The target was a bacterial phenylacetic acid degradation protein of the PaaB family: MATGQLYEVFARRTRDEALGHVGTVNATSIDFARVYARTTYDEENWIEMVVVKRVAMVPVIELEPLVEFKEAD

The starting binder was a nanobody, numbered here sequentially along its chain: QVQLVESGGGLVQAGGSLRLSCAASGRTSGIKLVGWFRQAPGKEREIVGAIFRRDGSTYYADSVRGRVTISRDYAQNTVYLQMNSLKPEDTAVYYCAAEEIKGYDDDGDEILKEYWGQGTQVTVSS

A model of the two together, with the target as the first chain:
């Protein structure tokens, strides 16, 4: 039994361009993630498409959390 | 709970045809799609095709496009994989699998569950 997880989708249209981020899919496994990636982002003629688990992406520079202003004392 | 059982595998000569069945039982109302996958010895499991429950649309991998058809029998709760013009490279264990929307969390995101059948062997002789 698996729960859903996020996969980031990268693809390119030509050999001269780098892989670009095209979107995200939610799936229980890589098997279904590949299906969803191909079917969800299907309006371009991709020559390469890959998916990667969101949790496998290692931050280098992290987005700072939003900080609510607190009353100054 | 959903159970999936494949059937219809066997030995067939190259150029032949075979129809696999995936019978679903249990609570199937939440099934989002049913997919057919295959795994040959020493290779990674790969998608063959899928059928989406909502609109009946289908997807087929490039390696089998034009040679396979996926269909569904709502009355028998069964998904079929019709394979034609079979080649020795189609030899593999074929699995059906389904992804179910179990519900939604408080943020509105889908809660998903995946089910796999036991697999059925297809062997294509030259």

The site centred on a target helix bearing Phe32, Val35, Tyr36, Arg38 and Thr39, and on the preceding stretch from Asn26 to Ser29. All three of the nanobody's CDR loops met it, along with several framework residues. The structures and binding effects are all computed estimates, which only experiments could confirm.

## Variant 1

Mutating Leu112 to Phe in CDR3 lowered predicted affinity. The leucine had packed against target Asn26, Ala27 and Thr28, whereas the variant could not be placed reliably. A rigid aromatic ring may fit this surface less well.

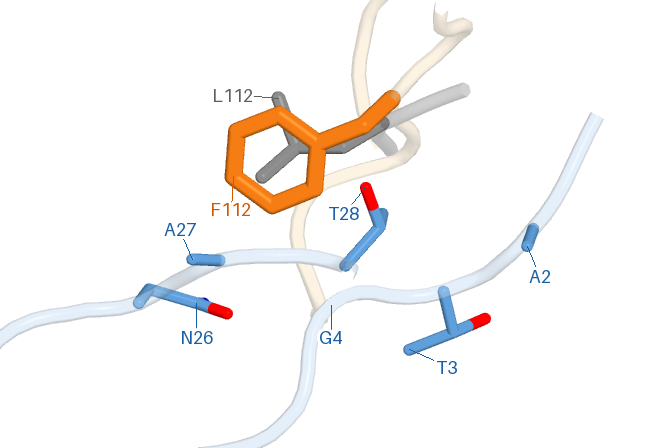
Leu112 to Phe beside target Asn26, Ala27 and Thr28, with the old side chain gray, the new one orange and target residues blue. The close-ups each come from a single predicted structure, whose polar contacts are dashed; the description keeps to bonds found in a majority of the models.

## Variant 2

With Tyr59 to Asn in CDR2 and Glu99 to Ile in CDR3, the design ranked lower. Tyr59 had hydrogen-bonded to target Arg38, and Glu99 to target Thr28 and Tyr36. No dependable pose emerged. Asparagine has less reach and isoleucine cannot form side-chain hydrogen bonds, so either could have been responsible.

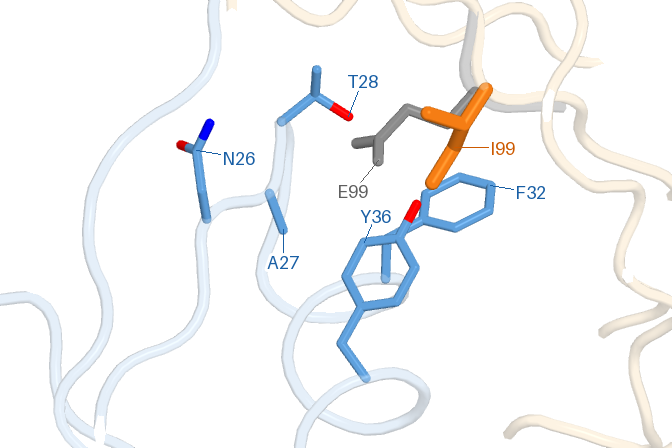
Glu99 to Ile, overlaid on the baseline pose near target Thr28, Phe32 and Tyr36.

## Variant 3

Predicted affinity fell when Ala97 to Met was combined with Glu114 to Asp, both in CDR3. Ala97 had touched target Phe32, while Glu114 had hydrogen-bonded to target Thr28 and Ser29. The new arrangement was uncertain: methionine might crowd the ring, or the shorter acid might miss its partners.

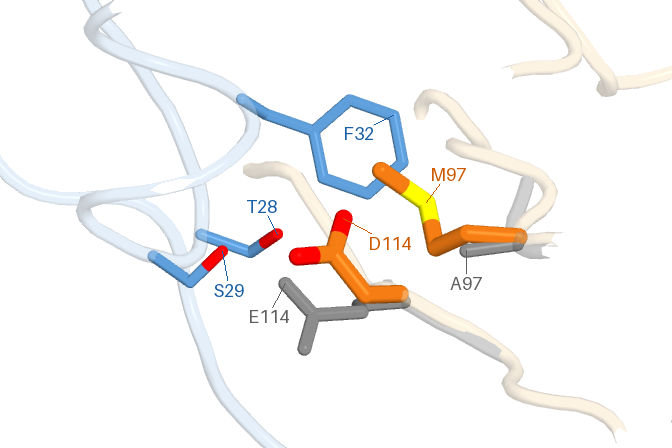
Ala97 to Met and Glu114 to Asp, overlaid on the baseline pose near target Thr28, Ser29 and Phe32.

## Variant 4

Ala97 to Val with Glu99 to Lys ranked below the baseline, and its pose was unresolved. Valine added bulk where alanine had met target Phe32. Lysine replaced a hydrogen-bond acceptor with a donor, plausibly a poor partner for the target's Thr28 backbone. Their effects could not be separated.

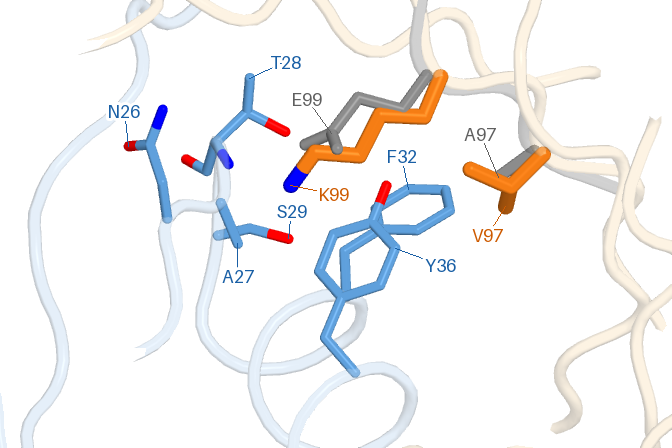
Ala97 to Val and Glu99 to Lys, overlaid on the baseline pose near target Thr28, Phe32 and Tyr36.

## Variant 5

Pairing Lys32 to Tyr in CDR1 with Lys113 to His in CDR3 reduced predicted affinity. The lysines had rested against target Tyr36 and Met1, respectively. Both flexible chains became rings, but without a trustworthy pose the cause stayed unclear.

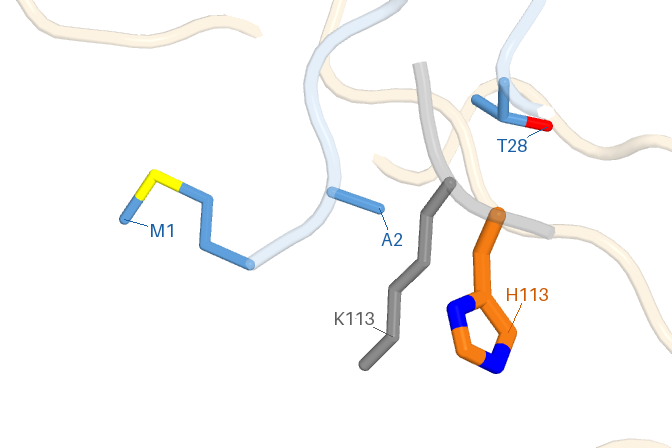
Lys113 to His near target Met1, Ala2 and Thr28.

## Variant 6

Phe52 to Met in CDR2 left the ranking essentially unchanged. Methionine packed against target Tyr36 and Thr39 as phenylalanine had, suggesting that a nonpolar chain could serve without being aromatic. The baseline kept Phe52.

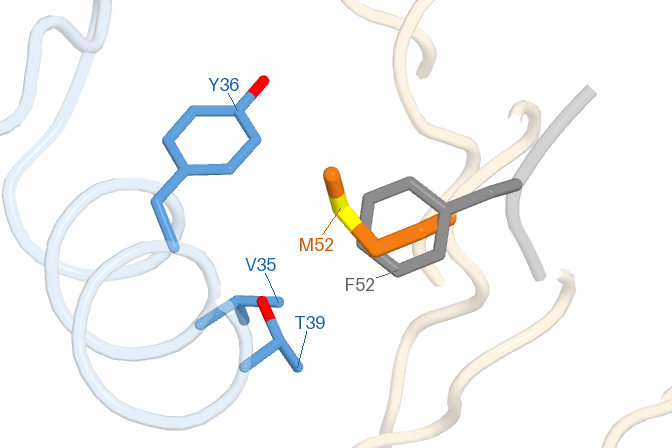
Phe52 to Met beside target Val35, Tyr36 and Thr39.

## Variant 7

Predicted affinity rose with Asp109 to Ile in CDR3. The aspartate had made no consistent target contact, while isoleucine grazed target Leu6 and Asn26. A nonpolar side chain probably suited the neighbouring leucine better than a charge, although such light contact explained the gain only partly. This became the baseline.

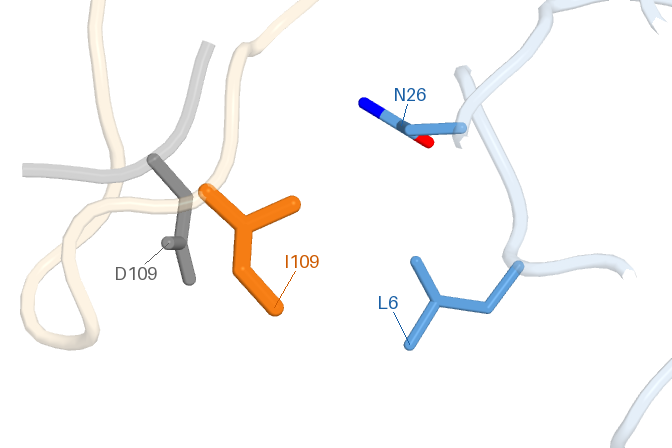
Asp109 to Ile near target Leu6 and Asn26.

## Variant 8

The combination of Phe52 to Asn and Leu112 to Asn ranked far lower. In the baseline, Phe52 had covered target Val35, Tyr36 and Thr39, and Leu112 had lain along target Gly4 and Asn26 to Thr28. The variant had no credible pose. Small polar amides probably could not replace that nonpolar packing.

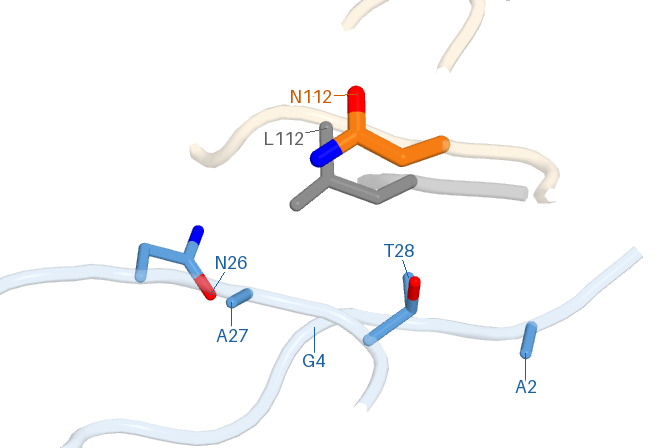
Leu112 to Asn near target Gly4, Asn26, Ala27 and Thr28.

## Variant 9

Lys32 to Ser together with Leu112 to Gly lowered predicted affinity. Both removed packing material, from against target Tyr36 and the stretch around target Ala27, respectively. Glycine may also have loosened CDR3, but the binding arrangement was too uncertain to tell.

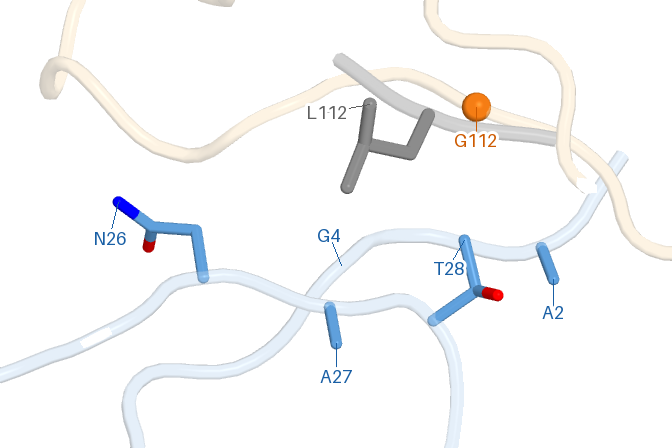
Leu112 to Gly near target Gly4, Asn26, Ala27 and Thr28.

## Variant 10

On its own, Leu33 to Gln in CDR1 ranked lower. Leucine had packed against the target's aromatic Phe32 and Tyr36, and the variant found no convincing placement. Burying an amide against those rings would likely cost it favorable interactions with water.

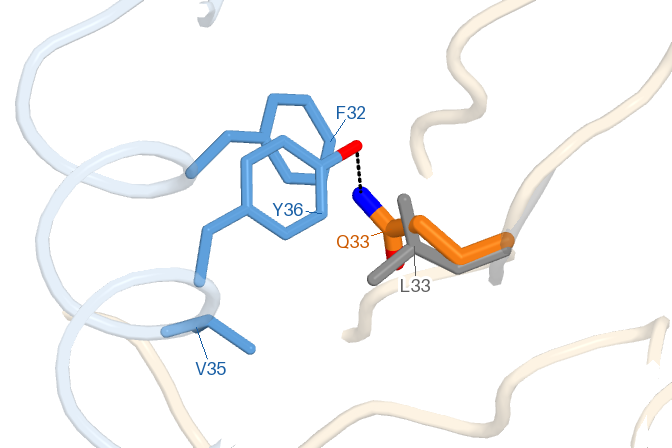
Leu33 to Gln beside target Phe32, Val35 and Tyr36.

## Variant 11

Combining Phe52 to Ile with Lys113 to Ser raised predicted affinity sharply. Ile52 kept target Tyr36 and Thr39 but left Val35, and Ser113, like the lysine, only brushed target Ala2 and Thr28.

The surroundings shifted too. Binder Leu33 and Ala50 gained target Val35, and binder Ile47 moved from it to target Asp31. Binder Tyr59 lost target Thr39, and binder Ala97 lost target Phe32. The smaller isoleucine may have let the helix settle differently, though neither mutation was tested alone. Both entered the baseline.

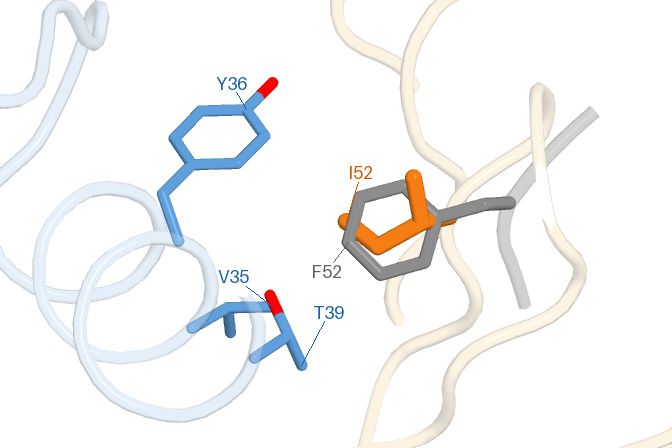
Phe52 to Ile beside target Val35, Tyr36 and Thr39.

## Variant 12

Gly30 to Ser in CDR1 plus Ser57 to Lys in CDR2 ranked higher. Position 30 made no lasting target contact in either form. Ser57 had simply packed on target Thr39, whereas lysine also hydrogen-bonded to its backbone and formed a salt bridge with target Asp42. Binder Glu99 gained packing on target Ala27. The long, positive side chain seemed the likelier contributor, and both mutations were carried forward.

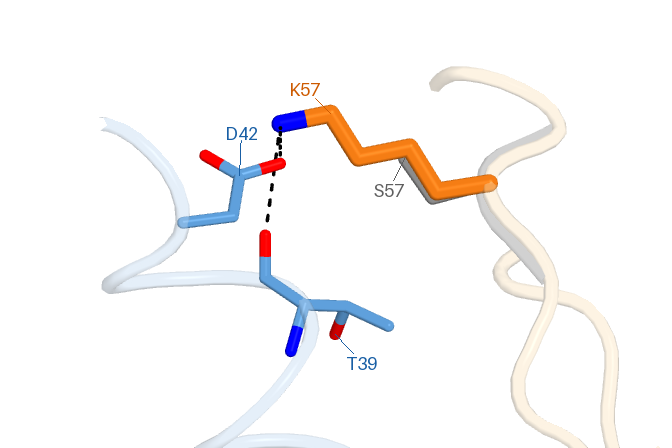
Ser57 to Lys near target Thr39 and Asp42.

## Variant 13

Changing Lys57 to Tyr made predicted affinity fall. Tyrosine still packed on target Thr39 but lost the backbone hydrogen bond and the salt bridge to target Asp42, while binder Glu99 lost target Ala27. This single mutation supported the idea that lysine's charged tip mattered beyond packing.

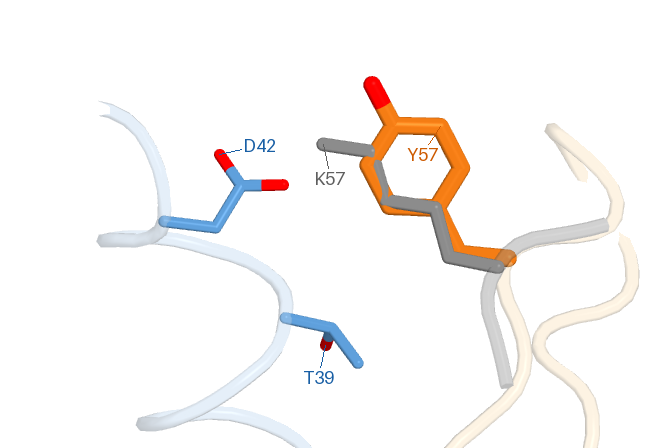
Lys57 to Tyr near target Thr39 and Asp42.

## Variant 14

Ala98 to Ser in CDR3 with Ser113 to Lys ranked about level with the baseline, which was retained. Ser98 skimmed target Phe32, where alanine had made no regular contact. Lys113 traded serine's faint contact with target Thr28 for packing on target Met1. Unless the mutations offset each other, this pointed to Ile52 as the main contributor in variant 11.

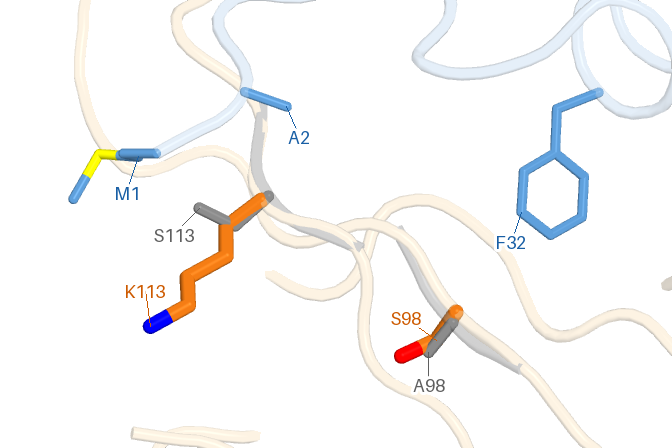
Ala98 to Ser and Ser113 to Lys near target Met1, Ala2 and Phe32.

## Variant 15

Predicted affinity dropped steeply with Leu33 to Arg. Leucine had sat against target Phe32, Val35 and Tyr36, and arginine gave no reliable complex. As with glutamine, the likely problem was a polar group on a hydrophobic patch, now compounded by size and charge.

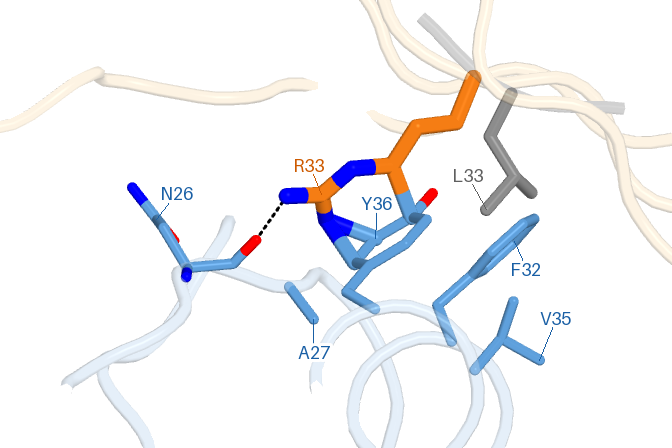
Leu33 to Arg beside target Phe32, Val35 and Tyr36.

## Variant 16

Tyr59 to Pro with Ser113 to Asn ranked much lower. Tyrosine had packed on target Val35 and Arg38, but proline met only target Thr39. Asn113 remained marginal, near target Ala2 and Thr28.

Binder Tyr60 gained a backbone hydrogen bond to target Arg38, and binder Ala97 regained target Phe32. However, binder Ile47, Lys57 and Glu99 lost packing on target Asp31, Thr39 and Ala27, respectively. Proline, which removes the aromatic ring and constrains the backbone, was the more plausible cause.

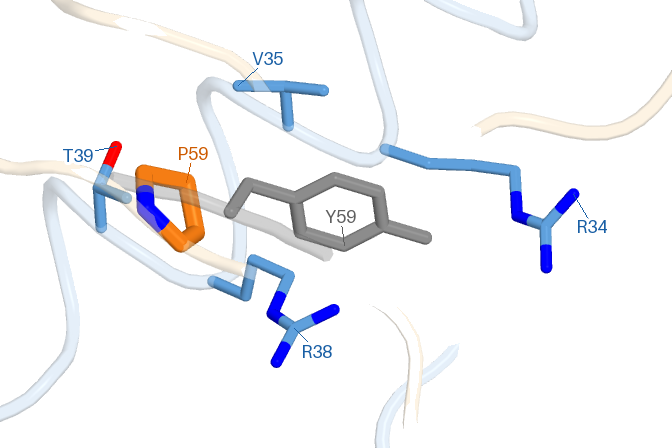
Tyr59 to Pro near target Val35, Arg38 and Thr39.

## Variant 17

Glu99 to Leu produced a large fall in predicted affinity, with no well-defined pose. Glutamate had packed among target Ala27, Thr28, Phe32 and Tyr36 while hydrogen-bonding to Tyr36 and to both the side chain and backbone of Thr28. Leucine offers similar bulk without those bonds, so the carboxylate appeared important, consistent with the earlier isoleucine and lysine variants.

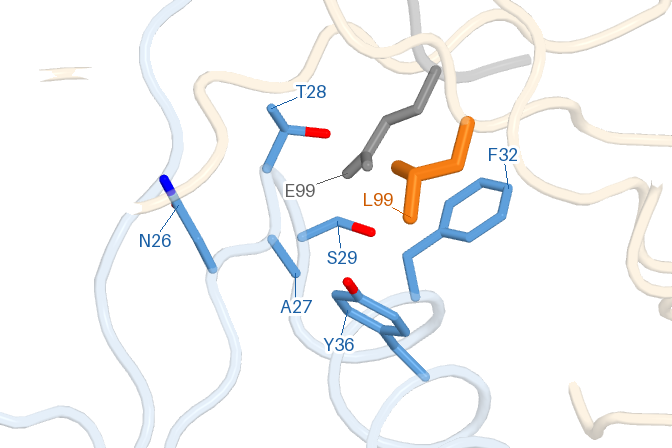
Glu99 to Leu near target Thr28, Phe32 and Tyr36.

## The resulting design

The best design was variant 12: QVQLVESGGGLVQAGGSLRLSCAASGRTSSIKLVGWFRQAPGKEREIVGAIIRRDGKTYYADSVRGRVTISRDYAQNTVYLQMNSLKPEDTAVYYCAAEEIKGYDDDGIEILSEYWGQGTQVTVSS

It carried Gly30 to Ser, Phe52 to Ile, Ser57 to Lys, Asp109 to Ile and Lys113 to Ser. It ranked far above the start, with moderate confidence in its modelled interface.

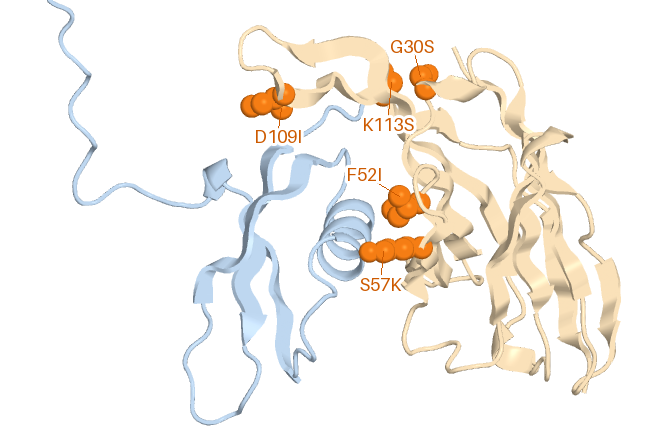
The final complex, with the target pale blue, the binder pale orange and side chains differing from the start as orange spheres.

The predictions favored nonpolar cover for the target helix: binder Leu33 against target Phe32, Val35 and Tyr36, and a compact hydrophobic residue such as binder Ile52 against target Tyr36 and Thr39. They also favored specific polar partners, with binder Glu99 bonding to target Thr28 and Tyr36, and binder Lys57 reaching target Asp42 and the Thr39 backbone.

Along the target's strands, the preference was for aliphatic residues, with binder Leu112 by target Asn26 and Ala27, and binder Ile109 by target Leu6. Binder Tyr59 at target Arg38 and binder Glu114 at target Thr28 looked worth keeping, though both were changed only in pairs. On the binder, the predictions argued against polar or charged residues at 33, an aromatic ring at 57 or 112, and loss of the carboxylate at 99.